Sequence changes in a minibinder against HpaB

The target is the bacterial type III secretion protein HpaB.

Target sequence: MISRETANTLLEEFARQQEIGPLQLDEDNYCALASADDHVVHLRFDEGQGTFIAFGSIGALSGDEEVALRELRALLTANLMWQDTQGATITLAPESDTVLLQQMWLPEQATADKLDAFLQSFALSLDFWTQRCATLGDTVMESEQPFYVKV

Starting binder sequence: SFSGLTGRQALAAMIDVRRDPSLSEAEKEAKLSALGEAFPAALEREPGEFEVEIVSKEDSSDPRAFREKVIARRAAQ

Here is the predicted structure of the unmutated complex.
Amino acid sequence: MISRETANTLLEEFARQQEIGPLQLDEDNYCALASADDHVVHLRFDEGQGTFIAFGSIGALSGDEEVALRELRALLTANLMWQDTQGATITLAPESDTVLLQQMWLPEQATADKLDAFLQSFALSLDFWTQRCATLGDTVMESEQPFYVKV
Amino acid sequence: SFSGLTGRQALAAMIDVRRDPSLSEAEKEAKLSALGEAFPAALEREPGEFEVEIVSKEDSSDPRAFREKVIARRAAQ
């Protein structure tokens, strides 16, 4: 658990190491970064948990209800035990078809190097899941080789 | 061996291993352990660069629209 002041110190050190502009939490405990793959990493400091939460858009559900149902099933299955998401969670924005990826930062030691690794891994996950989500609307993959579940 | 994979390839491989019905649970555990050991190096082969974004409150409330603005801005450069 870190303080807001420590969180800002880590952001400043991360920004210095990356040779990017000054980075500080705003009055809502928020900042944002754009990755090389044109993803926005939204970063919020949660004072209750004493750590950062990263989130970003990975797509939108289909407007076709039957396709959206299949997409939701696949997305919920991907969350199973967080194993396929490397600890992140796939969710919907409130009252929206926008699909988000979110992840709480849980380091063994809160350092700028660990924050950098977390942000790099999360940005990679945004790109990976954005591409995966785009293919969930393509029916070919959903019907060809589902994993098998016996009830 | 999983040496030399990129981060994207390692993520894809982890999912493929978990979903492969031809593998026993012991085989899956062994492969996933090996992928986990390789992942830090795989992540380093995908060095990401970041840019700080100056965000309005409106932008922060709509992540999909914000991403579209970033894409459009970069295409214009």
């Amino acid at each position: 658990m870190i303080s807001r002041e420590t969180a800002n110190t880590l952001l400043e050190e991360f920004a210095r190491q990356q040779e990017i502009g000054p980075l500080q939490l705003d009055e809502d405990n928020y900042c944002a970064l754009a990755s090389a793959d044109d993803h926005v990493v939204h970063l919020r400091f949660d004072e209750g948990q004493g750590t950062f939460i990263a989130f970003g858009s990975i797509g939108a559900l289909s407007g076709d209800e039957e396709v959206a149902l299949r997409e939701l099933r696949a997305l919920l299955t991907a969350n199973l035990m967080w194993q396929d998401t490397q600890g992140a969670t796939i969710t919907l924005a409130p009252e929206s078809d926008t699909v988000l990826l979110q992840q709480m930062w849980l380091p063994e030691q809160a350092t700028a190097d660990k924050l950098d690794a977390f942000l790099q891994s999360f940005a990679l996950s945004l790109d990976f899941w954005t591409q995966r989500c785009a293919t969930l609307g393509d029916t070919v993959m959903e019907s060809e080789q589902p994993f098998y579940v016996k009830v | 061996s999983f040496s030399g994979l990129t981060g994207r390839q390692a993520l894809a491989a982890m999912i493929d291993v978990r979903r492969d019905p031809s593998l026993s649970e012991a085989e899956k555990e062994a492969k996933l352990s090996a992928l986990g050991e390789a992942f830090p190096a795989a992540l380093e082969r995908e060095p990401g660069e970041f840019e700080v974004e100056i965000v309005s409150k409106e932008d922060s409330s709509d992540p999909r629209a914000f991403r579209e603005k970033v894409i459009a801005r970069r295409a214009a450069q």

All structures and binding effects here are computed predictions, so experiments might show something different.

Problem: What do p.Val55Glu, in a binder loop, and p.Ser60Leu, in helix 3, do together?

Solution: They bring a predicted loss, so the starting binder remains the parent sequence, the best so far. Binder Val55 and Ser60 both rest on target Tyr30, and Val55 also meets target Ala32. The variant cannot be placed reliably, and neither change can be blamed alone.

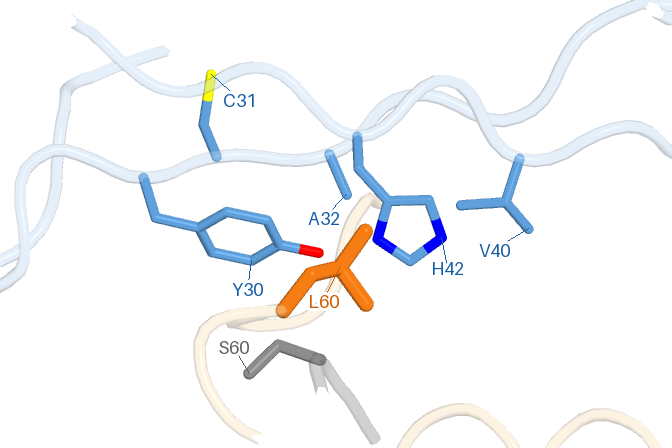
Change p.Ser60Leu overlaid on the parent's pose near target Tyr30 and His42, with the old side chain gray, the new one orange and target residues blue. Dashes in these pictures mark polar contacts in a single prediction; the text counts only contacts that most of the models share.

Problem: How does p.Phe50Gln, in the binder's strand, fare?

Solution: A loss is predicted. Binder Phe50 sits in a largely nonpolar pocket that includes target Phe14, Leu33, Leu119 and Ala123. A polar amide probably suits it poorly, though the variant's binding geometry is uncertain.

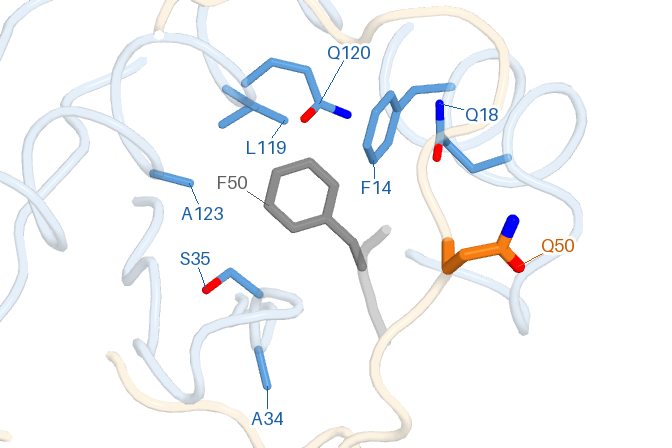
Change p.Phe50Gln overlaid on the parent's pose near target Phe14, Leu119 and Ala123.

Problem: What follows from p.Ile15Met in helix 1 with p.Phe39Leu in helix 2?

Solution: The pair gives a predicted loss. Binder Ile15 lies against target Asp84, Phe128 and Trp129, while binder Phe39 grazes the area around target Leu124. Both replacements stay hydrophobic, so shape may matter, but there is no dependable arrangement to inspect.

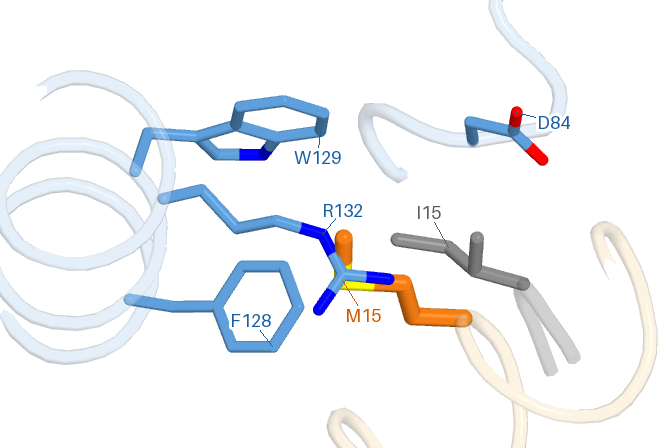
Change p.Ile15Met overlaid on the parent's pose near target Asp84, Phe128 and Trp129.

Problem: What happens with two charge reversals, p.Glu49Arg in a loop and p.Arg64Asp in helix 4?

Solution: The result is a predicted loss. Binder Glu49 pairs with target Ala36 through the backbone, and binder Arg64 touches target Ala60 and hydrogen-bonds to target Thr98. The variant's placement is unresolved, leaving the cause open.

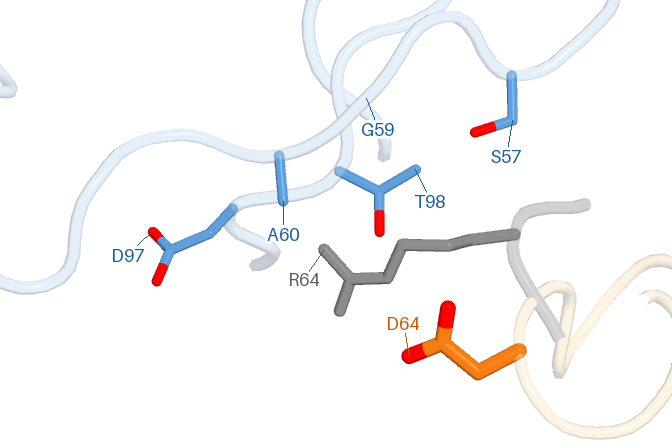
Change p.Arg64Asp overlaid on the parent's pose near target Ala60, Asp97 and Thr98.

Problem: What does p.Glu53Trp do just beyond the binder's strand?

Solution: It produces a predicted loss. Binder Glu53 runs along target Ala32, Leu33 and Ala34, sharing a backbone hydrogen bond with the first. A bulky indole might disturb this pairing, although the new contacts cannot be assigned.

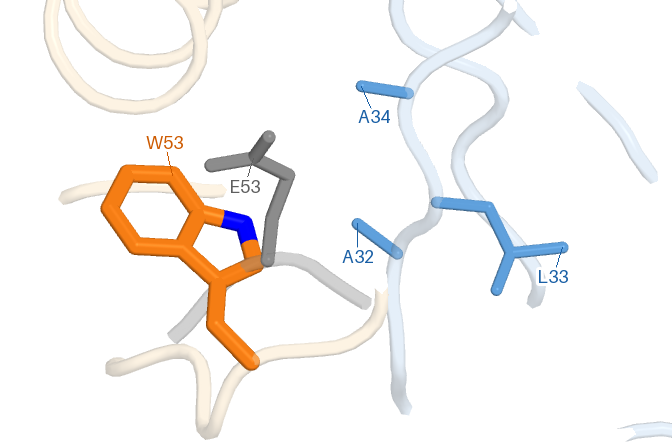
Change p.Glu53Trp beside target Ala32, Leu33 and Ala34.

Problem: How does p.Phe50Asp fare alongside p.Arg74Ile in helix 4?

Solution: The variant shows a predicted loss, with no trustworthy placement. A charge replaces the binder's pocket-filling ring, and isoleucine cannot reproduce binder Arg74's salt bridge to target Asp38 or its hydrogen bond to the target Ser35 backbone. Either change could be responsible.

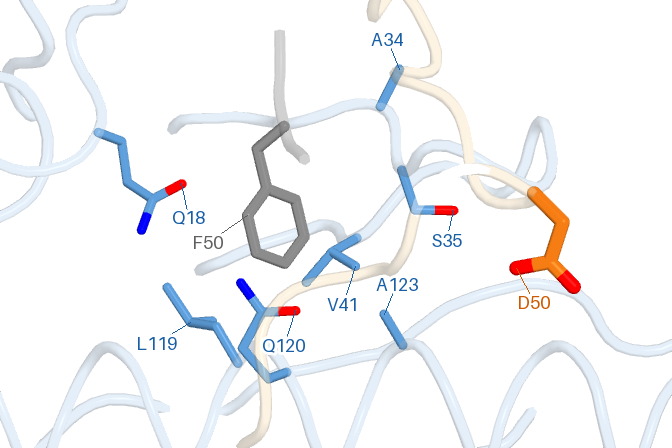
Change p.Phe50Asp overlaid on the parent's pose near target Ser35, Leu119 and Ala123.

Problem: What is the effect of p.Ser60Gln in helix 3?

Solution: It gives a large predicted gain, and this variant becomes the parent sequence. Binder Gln60 keeps serine's contact with target Tyr30 and adds a hydrogen bond to target Arg44. The longer polar reach plausibly explains the gain, even though binder Phe66 leaves target His42.

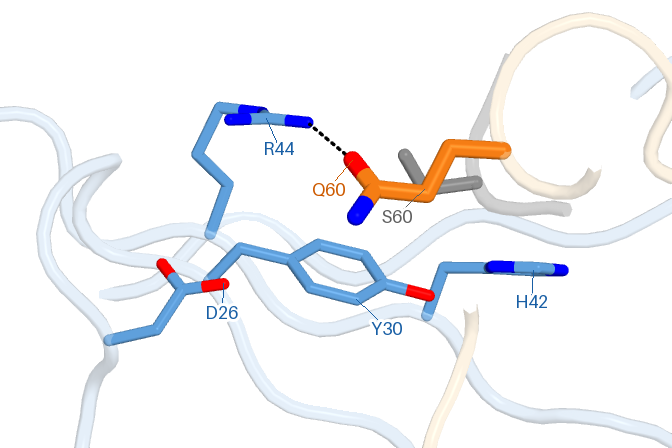
Change p.Ser60Gln among target Asp26, Tyr30, His42 and Arg44.

Problem: What does p.Gly48Ile do in the loop before the strand?

Solution: A predicted gain follows, and the change is carried forward. Binder Ile48 retains glycine's backbone hydrogen bond to target Gln120 and adds side-chain contact with target Ser35, Ala123 and Leu124. Covering this surface seems to outweigh losses elsewhere, including the salt bridge from binder Arg8 to target Asp37.

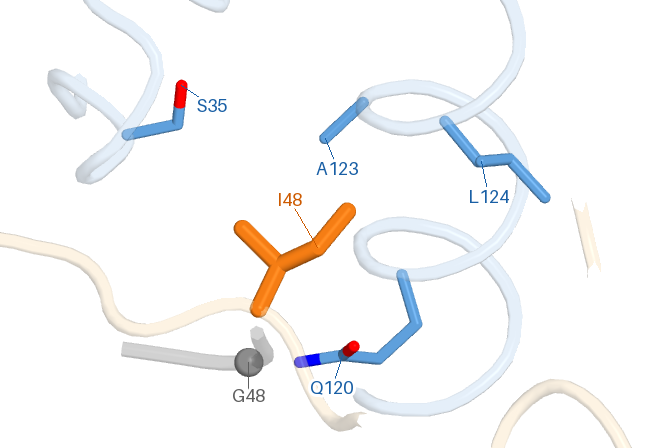
Change p.Gly48Ile beside target Ser35, Gln120, Ala123 and Leu124.

Problem: How does p.Val55Glu fare on its own?

Solution: The predicted loss is large. Binder Val55 leans on target Tyr30, whereas glutamate only skims that area, which includes target Asp26. Poorer packing and a nearby like charge are plausible causes. Distant contacts also disappear, including binder Arg18's salt bridge to target Asp84.

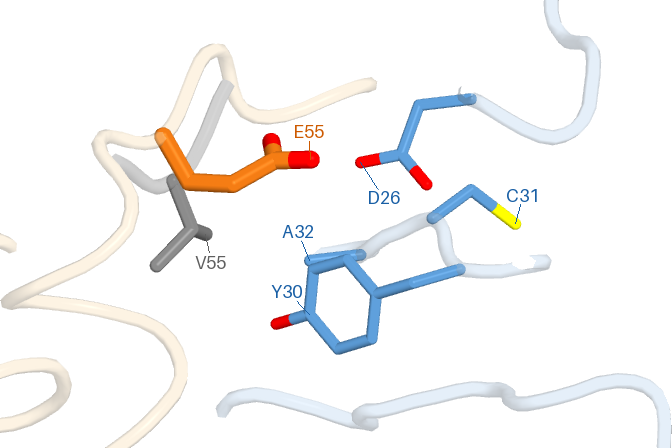
Change p.Val55Glu near target Asp26, Tyr30 and Ala32.

Problem: What comes of the loop change p.Pro47Ser together with p.Phe50Leu?

Solution: Together they give a predicted loss. Binder residue 47 hardly reaches target Gln120 in either form. Binder Leu50 still meets target Leu33, Ser35 and Leu119 but misses target Phe14 and Ala123. An underfilled pocket is a reasonable inference, though removing proline may also alter the loop.

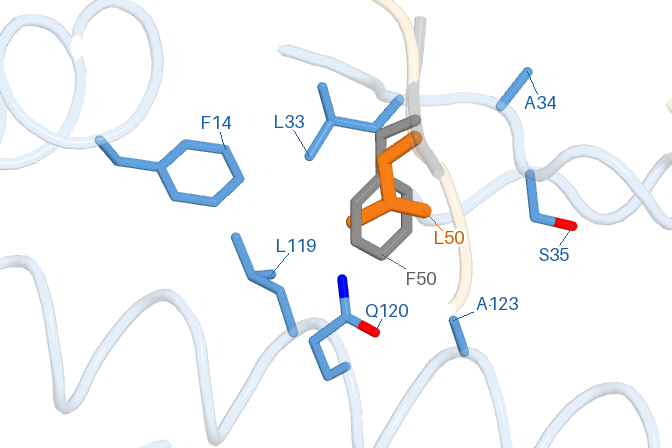
Change p.Phe50Leu among target Phe14, Leu33, Leu119 and Ala123.

Problem: What does p.Arg64Leu do in helix 4?

Solution: Predicted binding is essentially unchanged, and the parent sequence stays. Binder Arg64 touches target Ala60 and hydrogen-bonds to target Thr98, while leucine settles against target Ser57 and Gly59. The exchange appears roughly even.

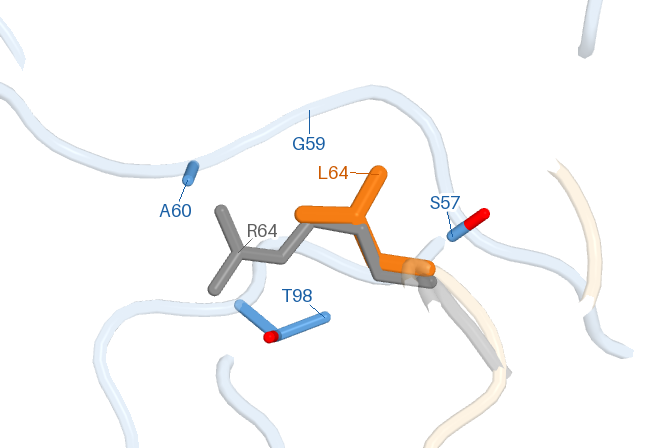
Change p.Arg64Leu near target Ser57, Gly59, Ala60 and Thr98.

Problem: What happens when p.Phe50Ser accompanies p.Arg74Lys?

Solution: A large predicted loss results, and the binder's position becomes uncertain. Serine is probably too small and polar for the pocket around target Phe14 and Leu119. Lysine keeps the charge but may not match arginine's bonds to target Ser35 and Asp38, so both changes could contribute.

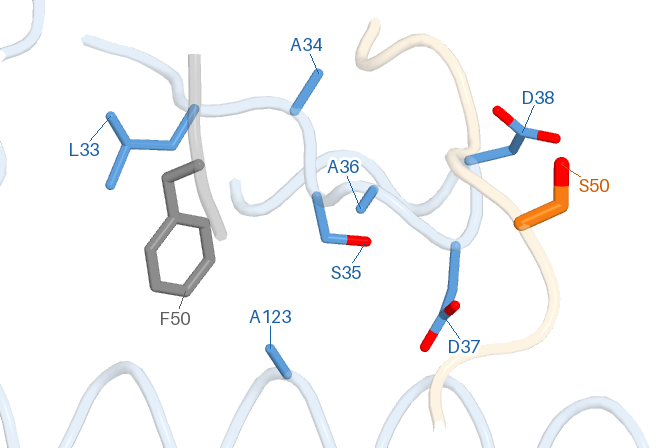
Change p.Phe50Ser overlaid on the parent's pose near target Leu33, Ser35 and Ala123.

Problem: How do p.Leu43Asn in helix 2 and p.Ile71Lys in helix 4 fare?

Solution: They cause a large predicted loss. Binder Leu43 sits against target Ser121 and Leu124, while asparagine only brushes the latter. Binder Lys71 keeps isoleucine's contact with target Asp38. Lost hydrophobic packing may matter, but the changes are not separated, and the backbone bond from binder Glu49 to target Ala36 also goes.

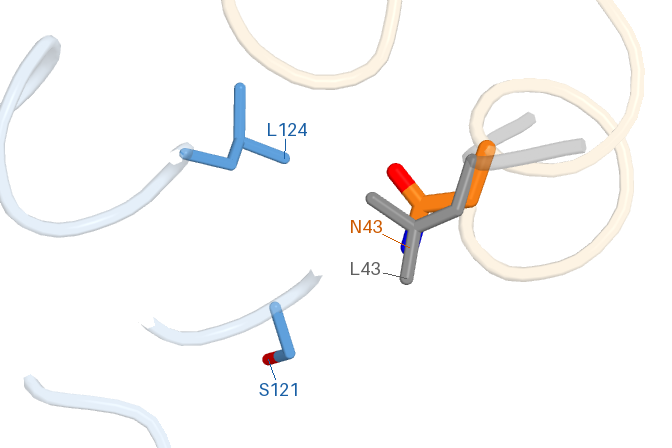
Change p.Leu43Asn beside target Ser121 and Leu124.

Problem: What is the effect of p.Arg67Leu in helix 4?

Solution: The prediction is neutral, and the change is not kept. Binder Arg67 hydrogen-bonds to target His39 and the target Asp38 backbone. Leucine instead lies against that histidine, which may compensate for the missing bonds.

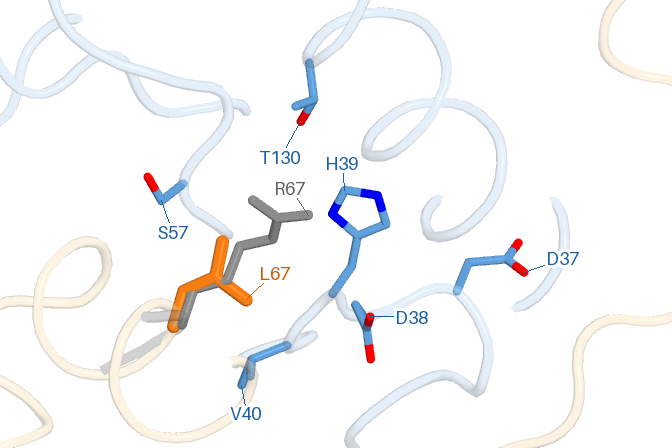
Change p.Arg67Leu near target Asp38, His39 and Val40.

Problem: What do p.Ala12Gln in helix 1 and p.Phe66Ala in helix 4 do together?

Solution: They yield a predicted gain, and both enter the parent sequence. Binder Gln12 presses against target Phe128, which alanine scarcely reaches, while binder Ala66 gives up most of the contact with target Val40. Binder Gln60 gains a hydrogen bond to target Asp26, and binder Pro63 adds contact with target Gly56 and Ser57. Removing the ring may let helix 4 settle differently, but neither change can be credited alone.

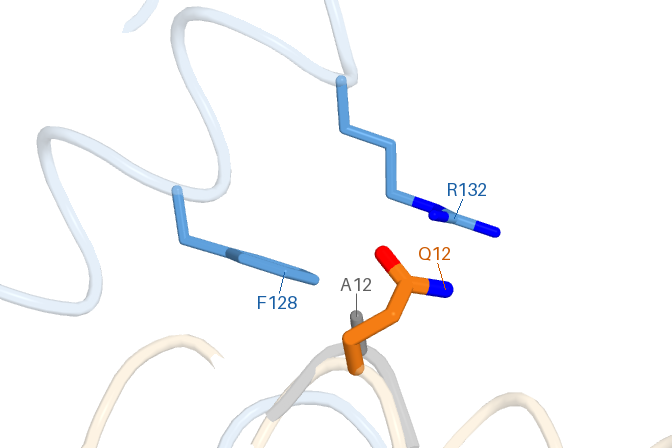
Change p.Ala12Gln beside target Phe128 and Arg132.

Problem: How does p.Ile71His fare in helix 4?

Solution: Neither a clear gain nor a loss is predicted, so isoleucine stays. Binder His71 keeps the contact with target Asp38 and adds a hydrogen bond to it. Losses elsewhere may offset this, including the backbone bond between binder Glu49 and target Ala36.

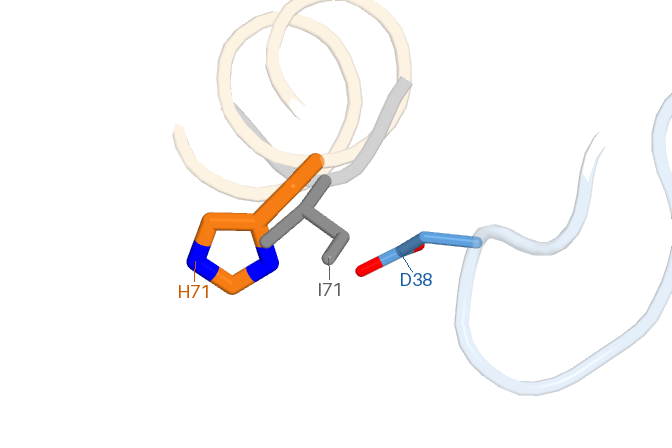
Change p.Ile71His beside target Asp38.

Problem: What does p.Arg64Leu do now that the binder carries Gln12 and Ala66?

Solution: Predicted binding again holds level, and arginine is retained. Binder Arg64 now simply rests on target Thr98, while leucine makes only glancing contact with target Ser57 and Thr98. This arginine appears to contribute little.

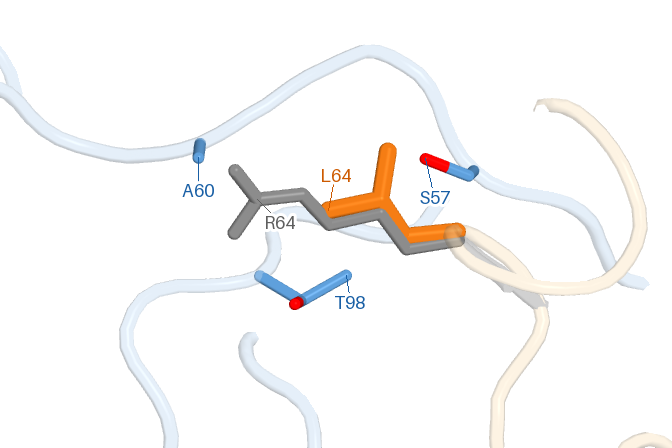
Change p.Arg64Leu near target Ser57, Ala60 and Thr98.

Problem: What follows from p.Pro63His, early in helix 4?

Solution: The change brings a predicted loss. Binder Pro63 nestles against target His42, Phe55, Gly56, Ser57 and Leu100. Histidine loses target Gly56 and Ser57, and binder Gln60 loses its bond to target Asp26. The compact proline ring probably fits this surface better.

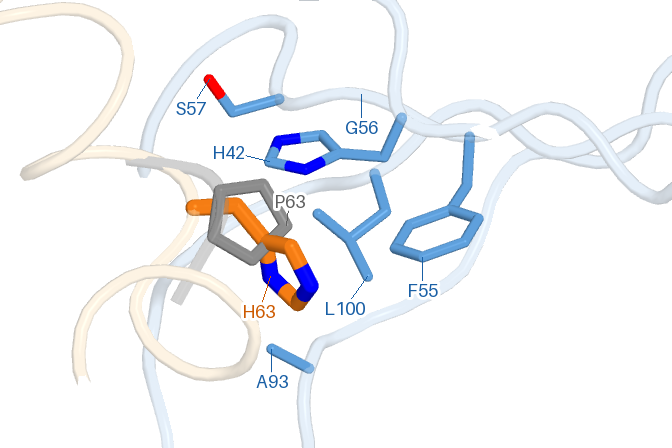
Change p.Pro63His among target His42, Phe55, Gly56, Ser57 and Leu100.

Problem: What is the effect of p.Arg8His in helix 1?

Solution: Little difference is predicted, and the parent sequence stands. Binder Arg8 forms a salt bridge with target Asp127, touches target Phe128 and hydrogen-bonds to target Gln131. Histidine contacts target Leu124 and Phe128 and hydrogen-bonds to the same aspartate, apparently a comparable arrangement.

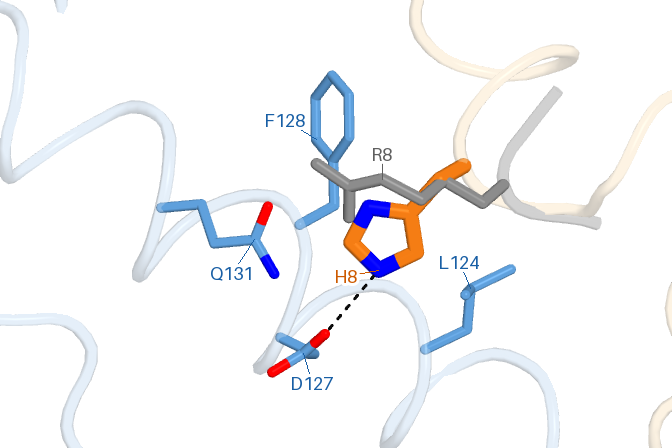
Change p.Arg8His near target Leu124, Asp127, Phe128 and Gln131.

The best design overall carries p.Ala12Gln, p.Gly48Ile, p.Ser60Gln and p.Phe66Ala, with a confidently modelled interface and a large predicted gain over the start.

Final binder sequence: SFSGLTGRQALQAMIDVRRDPSLSEAEKEAKLSALGEAFPAALEREPIEFEVEIVSKEDQSDPRAAREKVIARRAAQ

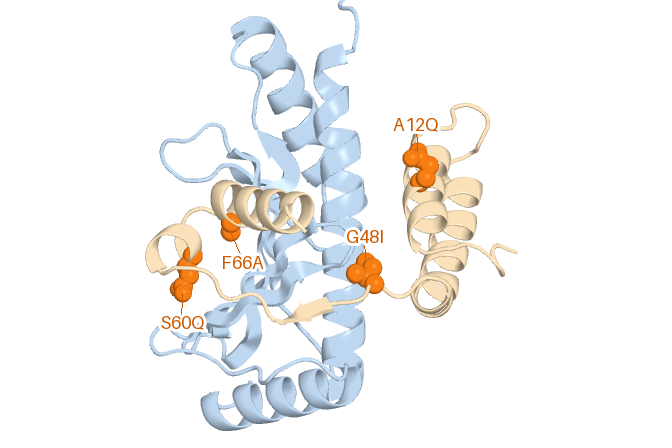
The whole final complex, with the target pale blue, the binder pale orange and side chains that differ from the start as orange spheres.

The predictions favor a binder strand that pairs through its backbone with target Ala32, Ala34 and Ala36, supported by hydrophobic side chains. Binder Phe50 fills the neighboring pocket, Ile48 covers target Ala123 and Leu124, and binder Val55 rests on target Tyr30. Further along, they favor a long polar side chain at binder position 60, within reach of target Arg44 or Asp26, and a compact proline at binder position 63.

On the binder's helices, the predictions favor keeping Ile15, Phe39, Leu43 and Arg74, and combining Gln12 with Ala66, although this evidence comes only from paired changes. Binder positions 8, 64, 67 and 71 each tolerate a different side chain, and an extra hydrogen bond does not guarantee a predicted gain. The choices to avoid in the binder are smaller or polar residues at 50, tryptophan at 53, glutamate at 55 and histidine at 63.